# Substitutions in a nanobody directed at a YgjP-like metallopeptidase domain

The starting design was a nanobody (VHH) of 116 residues, set against helices and neighbouring loops of a bacterial YgjP-like metallopeptidase domain-containing protein.

Target sequence: MSEVNSKNRFKQRVHEWAEKLDVQVVWLGVRPMKNKWASCSTEGHLNFNTELLDMDEPVWDYVIVHELLHFSVPNHGKLWKSLMRAHLGEYEACEKELRQKVQNKI

Starting nanobody: QLQLVESGGGLVQAGGSLRLSCTASGSTRRMGWFRQGPGKEREFVAYITVKTGSAYYADSVKGRFTISRDNAKNTLYLQMNSLKSEDTAVYYCAASQGNLFGGLVWGKGTRVTVSS

Modelled complex:
Amino acid sequence: MSEVNSKNRFKQRVHEWAEKLDVQVVWLGVRPMKNKWASCSTEGHLNFNTELLDMDEPVWDYVIVHELLHFSVPNHGKLWKSLMRAHLGEYEACEKELRQKVQNKI
Amino acid sequence: QLQLVESGGGLVQAGGSLRLSCTASGSTRRMGWFRQGPGKEREFVAYITVKTGSAYYADSVKGRFTISRDNAKNTLYLQMNSLKSEDTAVYYCAASQGNLFGGLVWGKGTRVTVSS
């Protein structure tokens, strides 16, 4: 699949989650990012790392939901874990994969 | 200022059912239920988005609890089936009005006691 096709599919998935969660996306970018997978402002300005385009949809869903819920729970304790599982089911394998990719770049 | 009023708590035997209600005084974007058992931290139970009706549940209640909403009455419901003693808690209605999840407004709570 071409990079343009994968980018369009990823952006569509972001909008699908945002509509489902009733989040207004004011700006959506997919661009190279150093040492992070995504960023989000309280106004709904979203950016995602182009490296995600080569990954599977479960990894996309993890990063998207993580950013859309980012300001719901400021730390990643028990409440955060419960909310993530409520949206994604078992997500911990995706989280581990992404952590390992960051560690491999160091 | 948004107000949330819960009702429907009470004493019920294990295996029984109970329905909680929460009426909101104004518009909301997301509404949900949290609970706090004796000596425990407040924990997430379920929430629903008002616009789309999408519902999400904590693992501990999936398949037993159902969250729903009557848009005309601005009222949130929690149908609780197959109740267990570990469901004993004060149940709090909460609502969010912002673009992102956060800034929760809380009700005063309604007590649910499940006897064994």

Residues are numbered sequentially along each chain, without an antibody numbering scheme. All structures and effects described here were computed from models of the interface, and none was measured.

Binder R29, R30, T49, K51 and T52 gathered around target K20, L21 and D22, where a helix gave way to a loop. The binder's aromatic F34, F44, Y47 and Y56 covered a helical face formed by target L79, S82, L83, A86 and H87, and binder D59 made a salt bridge with target R85. Binder N99, L100 and F101 lay against target V23, Q24 and S72.

## N99->P

The substitution N99->P was predicted to strengthen binding, and this variant became the running best. The asparagine had rested on target V23 and Q24 and hydrogen-bonded to the Q24 backbone. Proline stayed against Q24, making a hydrogen bond between the two backbones. Elsewhere, binder T49 gained a hydrogen bond to target K20, while binder R29 lost one to target D22. Proline restricts backbone motion, so it may have favoured a useful loop shape.

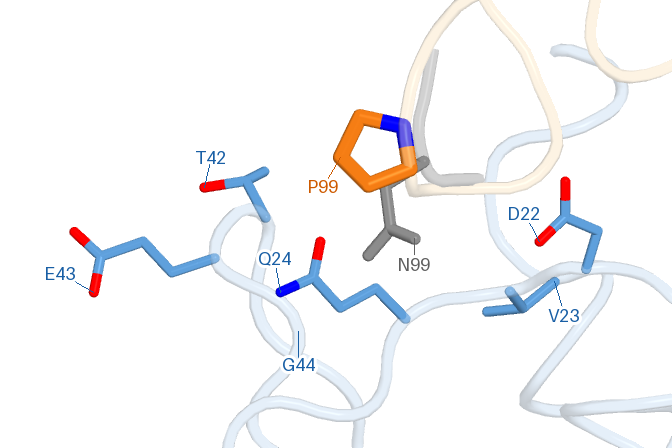
N99->P is shown near target V23, Q24 and T42, with the old side chain gray, the new one orange and target residues blue. The close-ups each come from a single predicted structure, whose polar contacts are dashed; a bond that most other predictions lack is treated as absent in the text.

## R29->A and F101->S

Together, R29->A and F101->S were predicted to weaken binding greatly. In the running best, R29 formed a salt bridge with target D22, and F101 lay against target V23, L69 and S72. The variant could not be placed reliably on the target. Removing either the charge or the large hydrophobic ring could have been responsible.

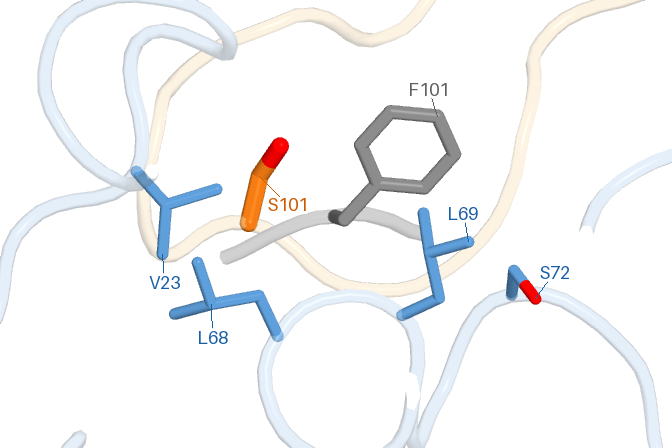
F101->S is shown near target V23, L69 and S72, with the variant laid onto the earlier design's pose.

## R29->H

On its own, R29->H was predicted to be very harmful. No dependable binding pose emerged once the salt-bridge partner of target D22 was replaced. Histidine is shorter than arginine and mostly uncharged at neutral pH, which suggests that this position needed reach, positive charge or both.

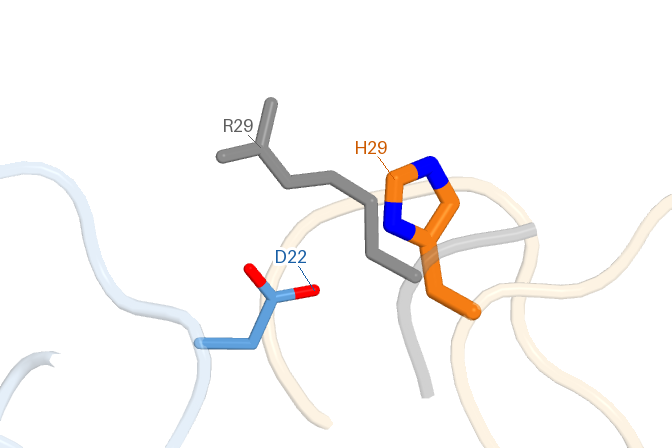
R29->H is shown beside target D22.

## Y56->R and L100->W

Much weaker binding was predicted for Y56->R combined with L100->W. Y56 had covered target L21, A86 and H87, while L100 touched target T42 and F71. The variant's placement was too uncertain to show new contacts. A charge on a largely nonpolar patch and a bulky ring in the loop were both plausible causes.

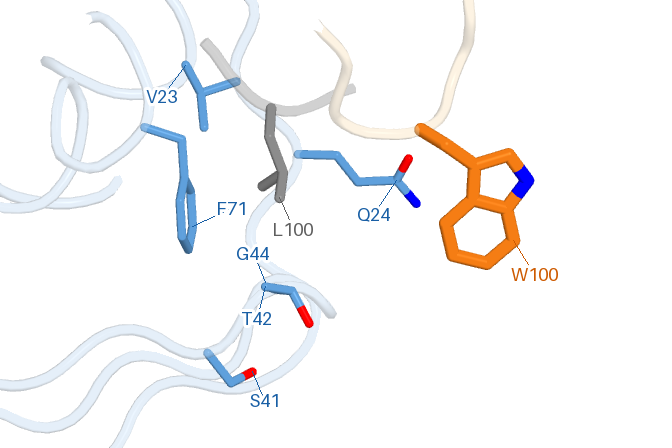
L100->W is shown near target Q24, T42 and F71, with the variant superimposed on the earlier design's pose.

## R30->Y and G102->S

The pair R30->Y and G102->S was predicted to be helpful, and both joined P99 in the running best. Like the arginine, Y30 hydrogen-bonded to the backbone of target L21 and D22, but it also packed against both residues. G102 had only grazed target F71 and S72, and S102 found no lasting partner.

Binder R29 regained its hydrogen bond to target D22, while binder P99 lost its contacts with target Q24. The tyrosine's added packing offered the more visible explanation, although neither substitution was tested alone.

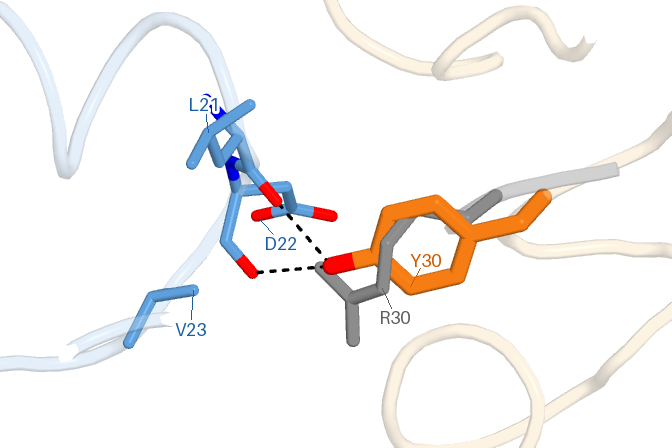
R30->Y is shown with target L21, D22 and V23.

## T49->V

T49->V was predicted to strengthen binding and was carried forward. Threonine had touched target L21 and hydrogen-bonded to the backbone of target K20. Valine gave up that bond but kept the L21 contact, and binder T52 now packed against K20. Valine has nearly the shape of threonine, with a methyl in place of the hydroxyl, so it probably made a better neighbour for the nonpolar leucine.

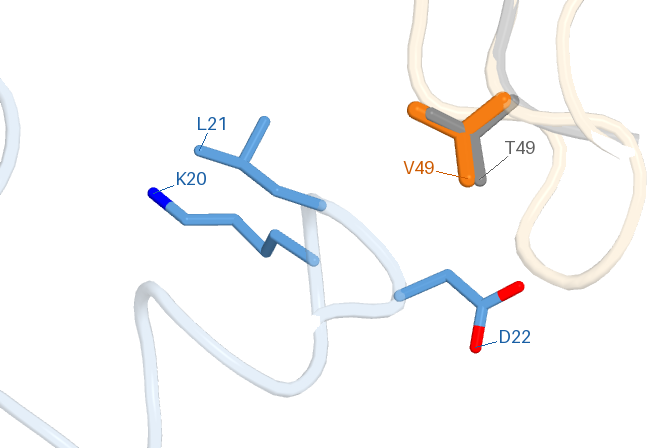
T49->V is shown next to target K20, L21 and D22.

## R29->H and Y47->N

Combining R29->H with Y47->N was predicted to weaken binding severely. R29 had held target D22 through a salt bridge, a hydrogen bond and packing. Y47 had rested on target L83 and H87 and hydrogen-bonded to the latter. The variant had no trustworthy pose, but R29->H had already produced that result alone, so the cost of Y47->N remained unknown.

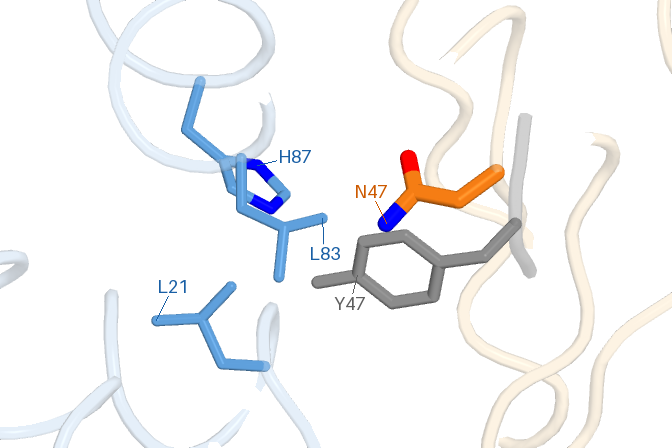
Y47->N is shown among target L21, L83 and H87.

## V49->L and L100->Y

The variant carrying V49->L and L100->Y was predicted to bind far more weakly than the running best. L49 still touched target L21. Y100 kept the leucine's contact with target L69 and its backbone hydrogen bond to target S72, adding packing against target V23, S72 and L83 and a hydrogen bond to target H87.

However, binder T52 lost its hold on target K20, and binder Y56 came away from target L21. One or both larger side chains may have displaced these neighbours, so that local gains came at a cost to the wider interface.

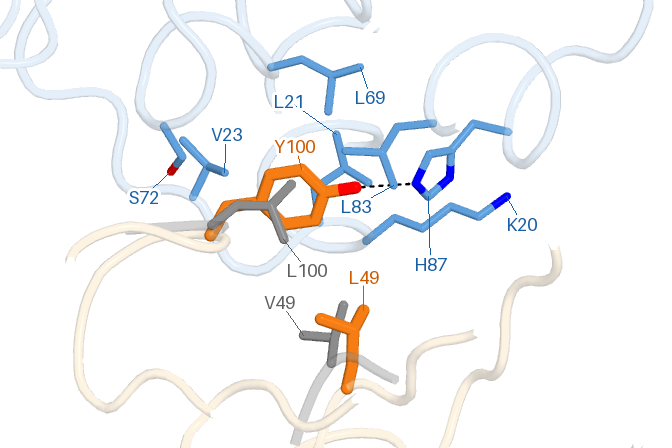
V49->L and L100->Y are shown with target K20, L21, V23, L69, S72, L83 and H87.

## T52->N

T52->N was predicted to be harmless but no improvement, so T52 stayed. Threonine had packed against target K20 and hydrogen-bonded to its backbone. Asparagine lost the packing but bonded to the backbones of both target E19 and K20, apparently an even trade.

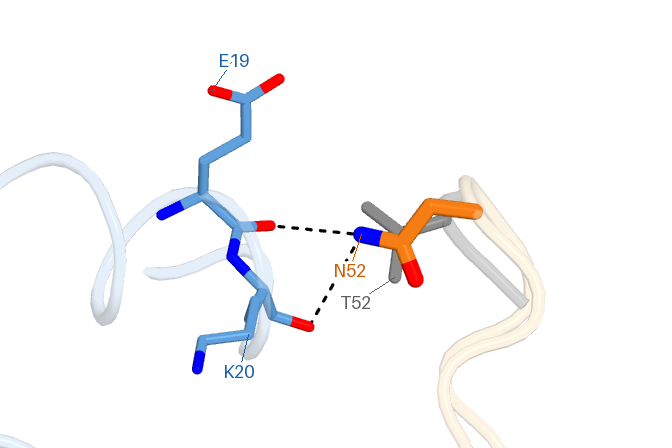
T52->N is shown beside target E19 and K20.

## F101->L

Predicted binding was about the same with F101->L, which was not adopted. In the running best, the phenylalanine now lay against target V73, L79 and L83, whereas leucine reached only L83. Binder L100 gained contact with target V23 but lost its hydrogen bond to target S72. A somewhat smaller hydrophobic side chain thus seemed sufficient here.

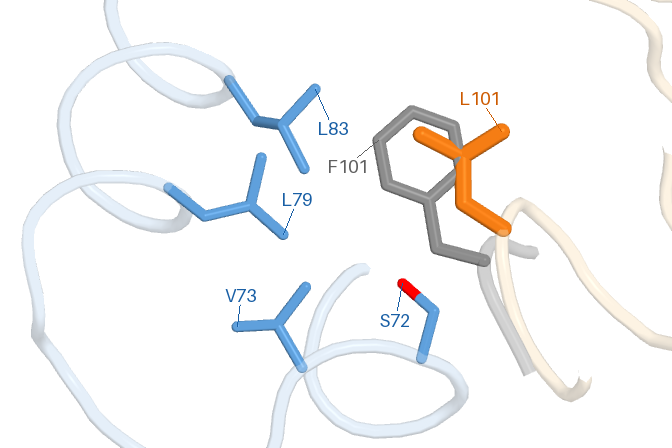
F101->L is shown near target S72, V73, L79 and L83.

## S102->M

S102->M was predicted to leave binding essentially unchanged, and the running best kept its serine. That residue had no consistent target contact, and methionine only brushed target F71 and S72. The longer side chain probably buried too little surface to matter.

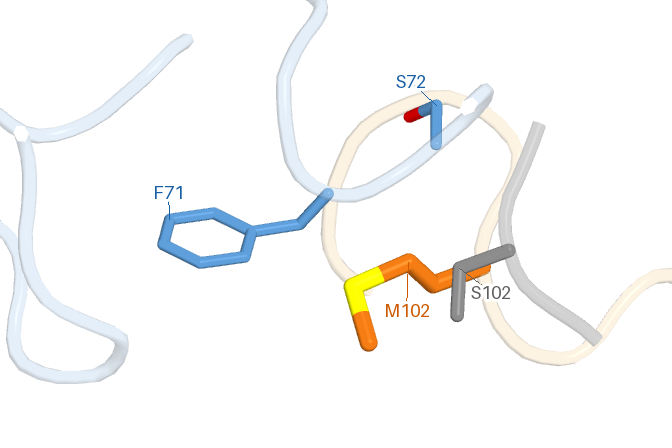
S102->M is shown with target F71 and S72.

## Q97->R

The substitution Q97->R was predicted to be neutral and was not carried forward. Neither glutamine nor arginine engaged the target steadily, so the added charge appeared to have no partner.

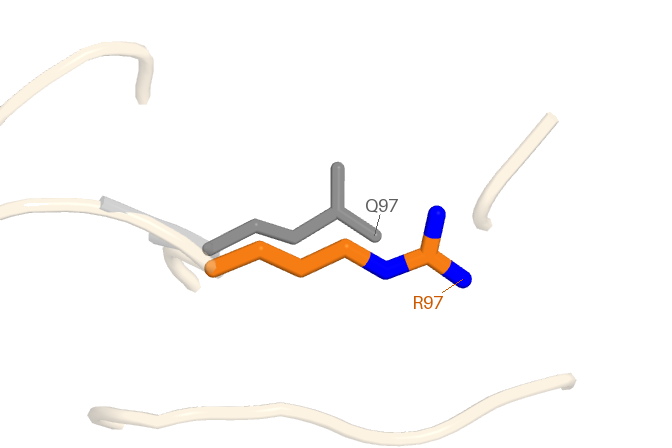
Q97->R is shown with no target residue close enough to be drawn.

## Y30->F and S102->D

Y30->F together with S102->D was predicted to be harmful. Phenylalanine packed against target L21 and D22 but, lacking the hydroxyl, lost the tyrosine's hydrogen bonds to their backbone. D102 made only glancing contact with target S72, where serine had had no steady partner. The lost bonds were a likely cause, though the new negative charge could also have contributed.

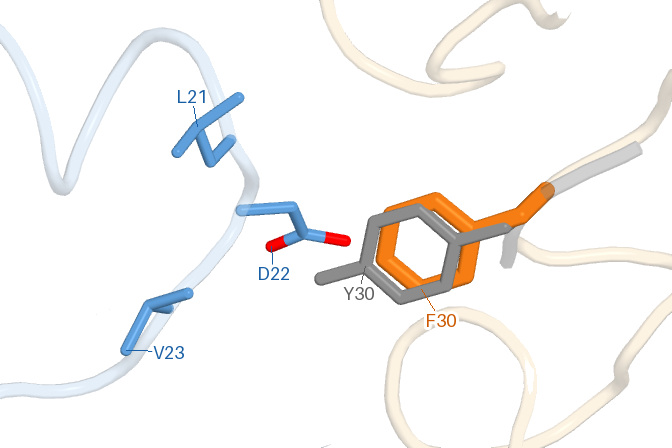
Y30->F is shown alongside target L21, D22 and V23.

## Y47->M and Y56->F

Making both Y47->M and Y56->F was predicted to weaken binding sharply. Between them, the tyrosines had covered target L21, L83, A86 and H87, with Y47 hydrogen-bonded to H87. Both replacements were hydrophobic, yet no reliable complex was obtained. Nonpolar character alone seemed insufficient for at least one of these positions, perhaps because a hydroxyl or the ring of Y47 was needed.

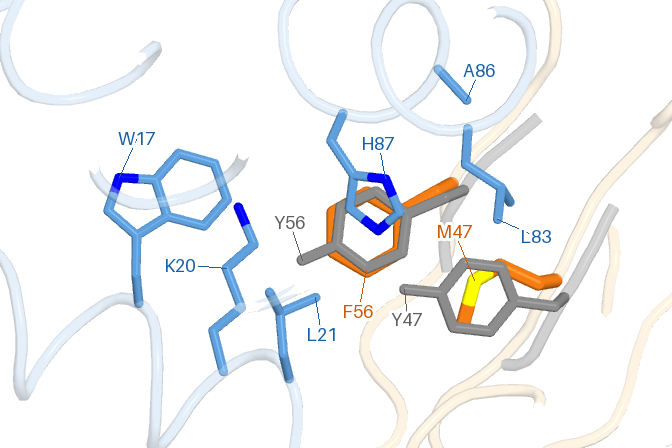
Y47->M and Y56->F are shown with target W17, K20, L21, L83, A86 and H87.

## Y56->E

A large loss of binding was predicted for Y56->E. Glutamate kept contact with target A86 and H87 and formed a salt bridge with target K20, but it lost the tyrosine's packing against target L21. Binder F44 also left target A86, and binder K62 lost a hydrogen bond to the backbone of target R85. The new ion pair probably could not repay the loss of the ring and the cost of partly burying a carboxylate.

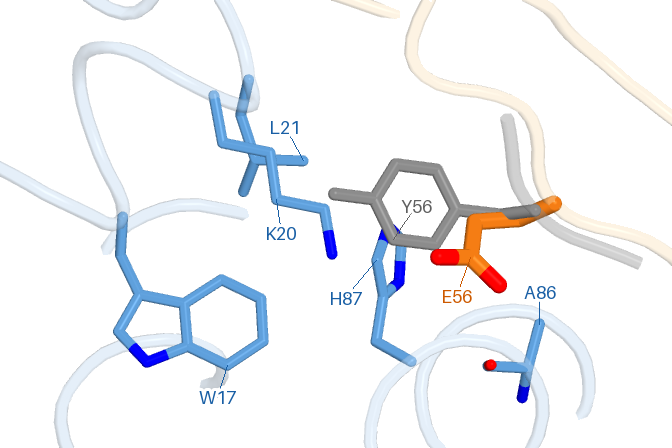
Y56->E is shown near target K20, L21, A86 and H87.

## F101->S

By itself, F101->S was predicted to be very harmful. Serine touched target F71 in place of the V73, L79 and L83 patch that phenylalanine had covered, and binder F34 and F44 both lost contact with target L79. Since leucine had been tolerated, this position seemed to need hydrophobic bulk more than an aromatic ring.

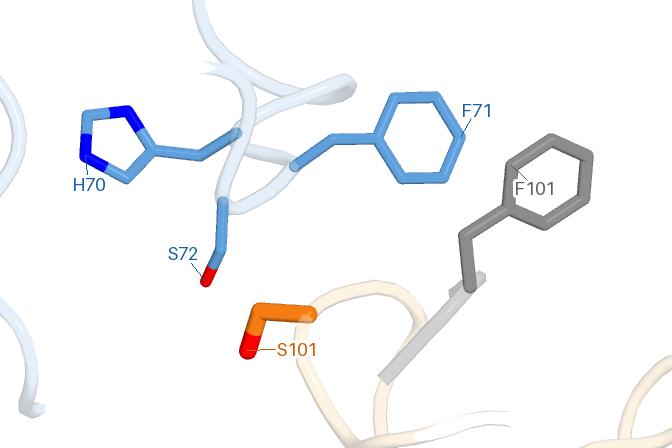
F101->S is shown near target H70, F71 and S72, with the old binder laid onto the new pose.

## The best design and what the target favours

The best design overall carried N99->P, R30->Y, G102->S and T49->V. Its interface was modelled with confidence, and it was predicted to bind far more strongly than the start.

Final nanobody: QLQLVESGGGLVQAGGSLRLSCTASGSTRYMGWFRQGPGKEREFVAYIVVKTGSAYYADSVKGRFTISRDNAKNTLYLQMNSLKSEDTAVYYCAASQGPLFSGLVWGKGTRVTVSS

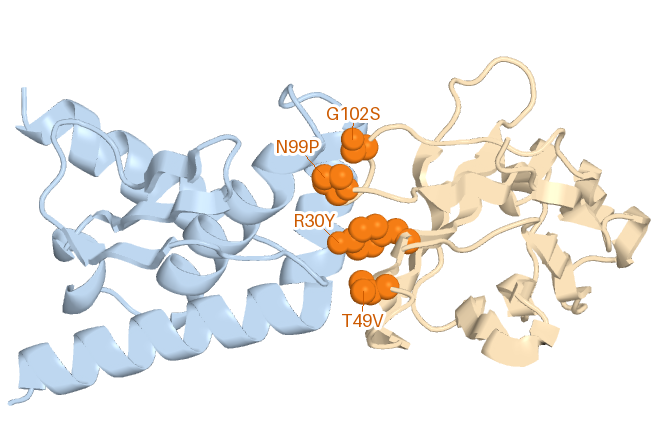
The whole final complex is shown with the target pale blue, the binder pale orange and the side chains that differ from the start as orange spheres.

Around target K20, L21 and D22, the predictions favoured a mix of polar and nonpolar binder residues: arginine at 29 for the salt bridge, tyrosine at 30 for packing and hydrogen bonds to the backbone, compact valine at 49, and threonine or asparagine at 52. Along the target helix from L79 to H87, they favoured keeping the binder's tyrosines at 47 and 56 and a substantial hydrophobic residue, phenylalanine or leucine, at 101. Binder F34, F44 and D59 also met this helix but were never varied. Proline was preferred at binder position 99, while 97 and 102 offered little direct contact.

The predictions argued most clearly against histidine at binder position 29, glutamate at 56 and serine at 101. They also disfavoured enlarging 49 and 100 together, even though that added contacts at 100.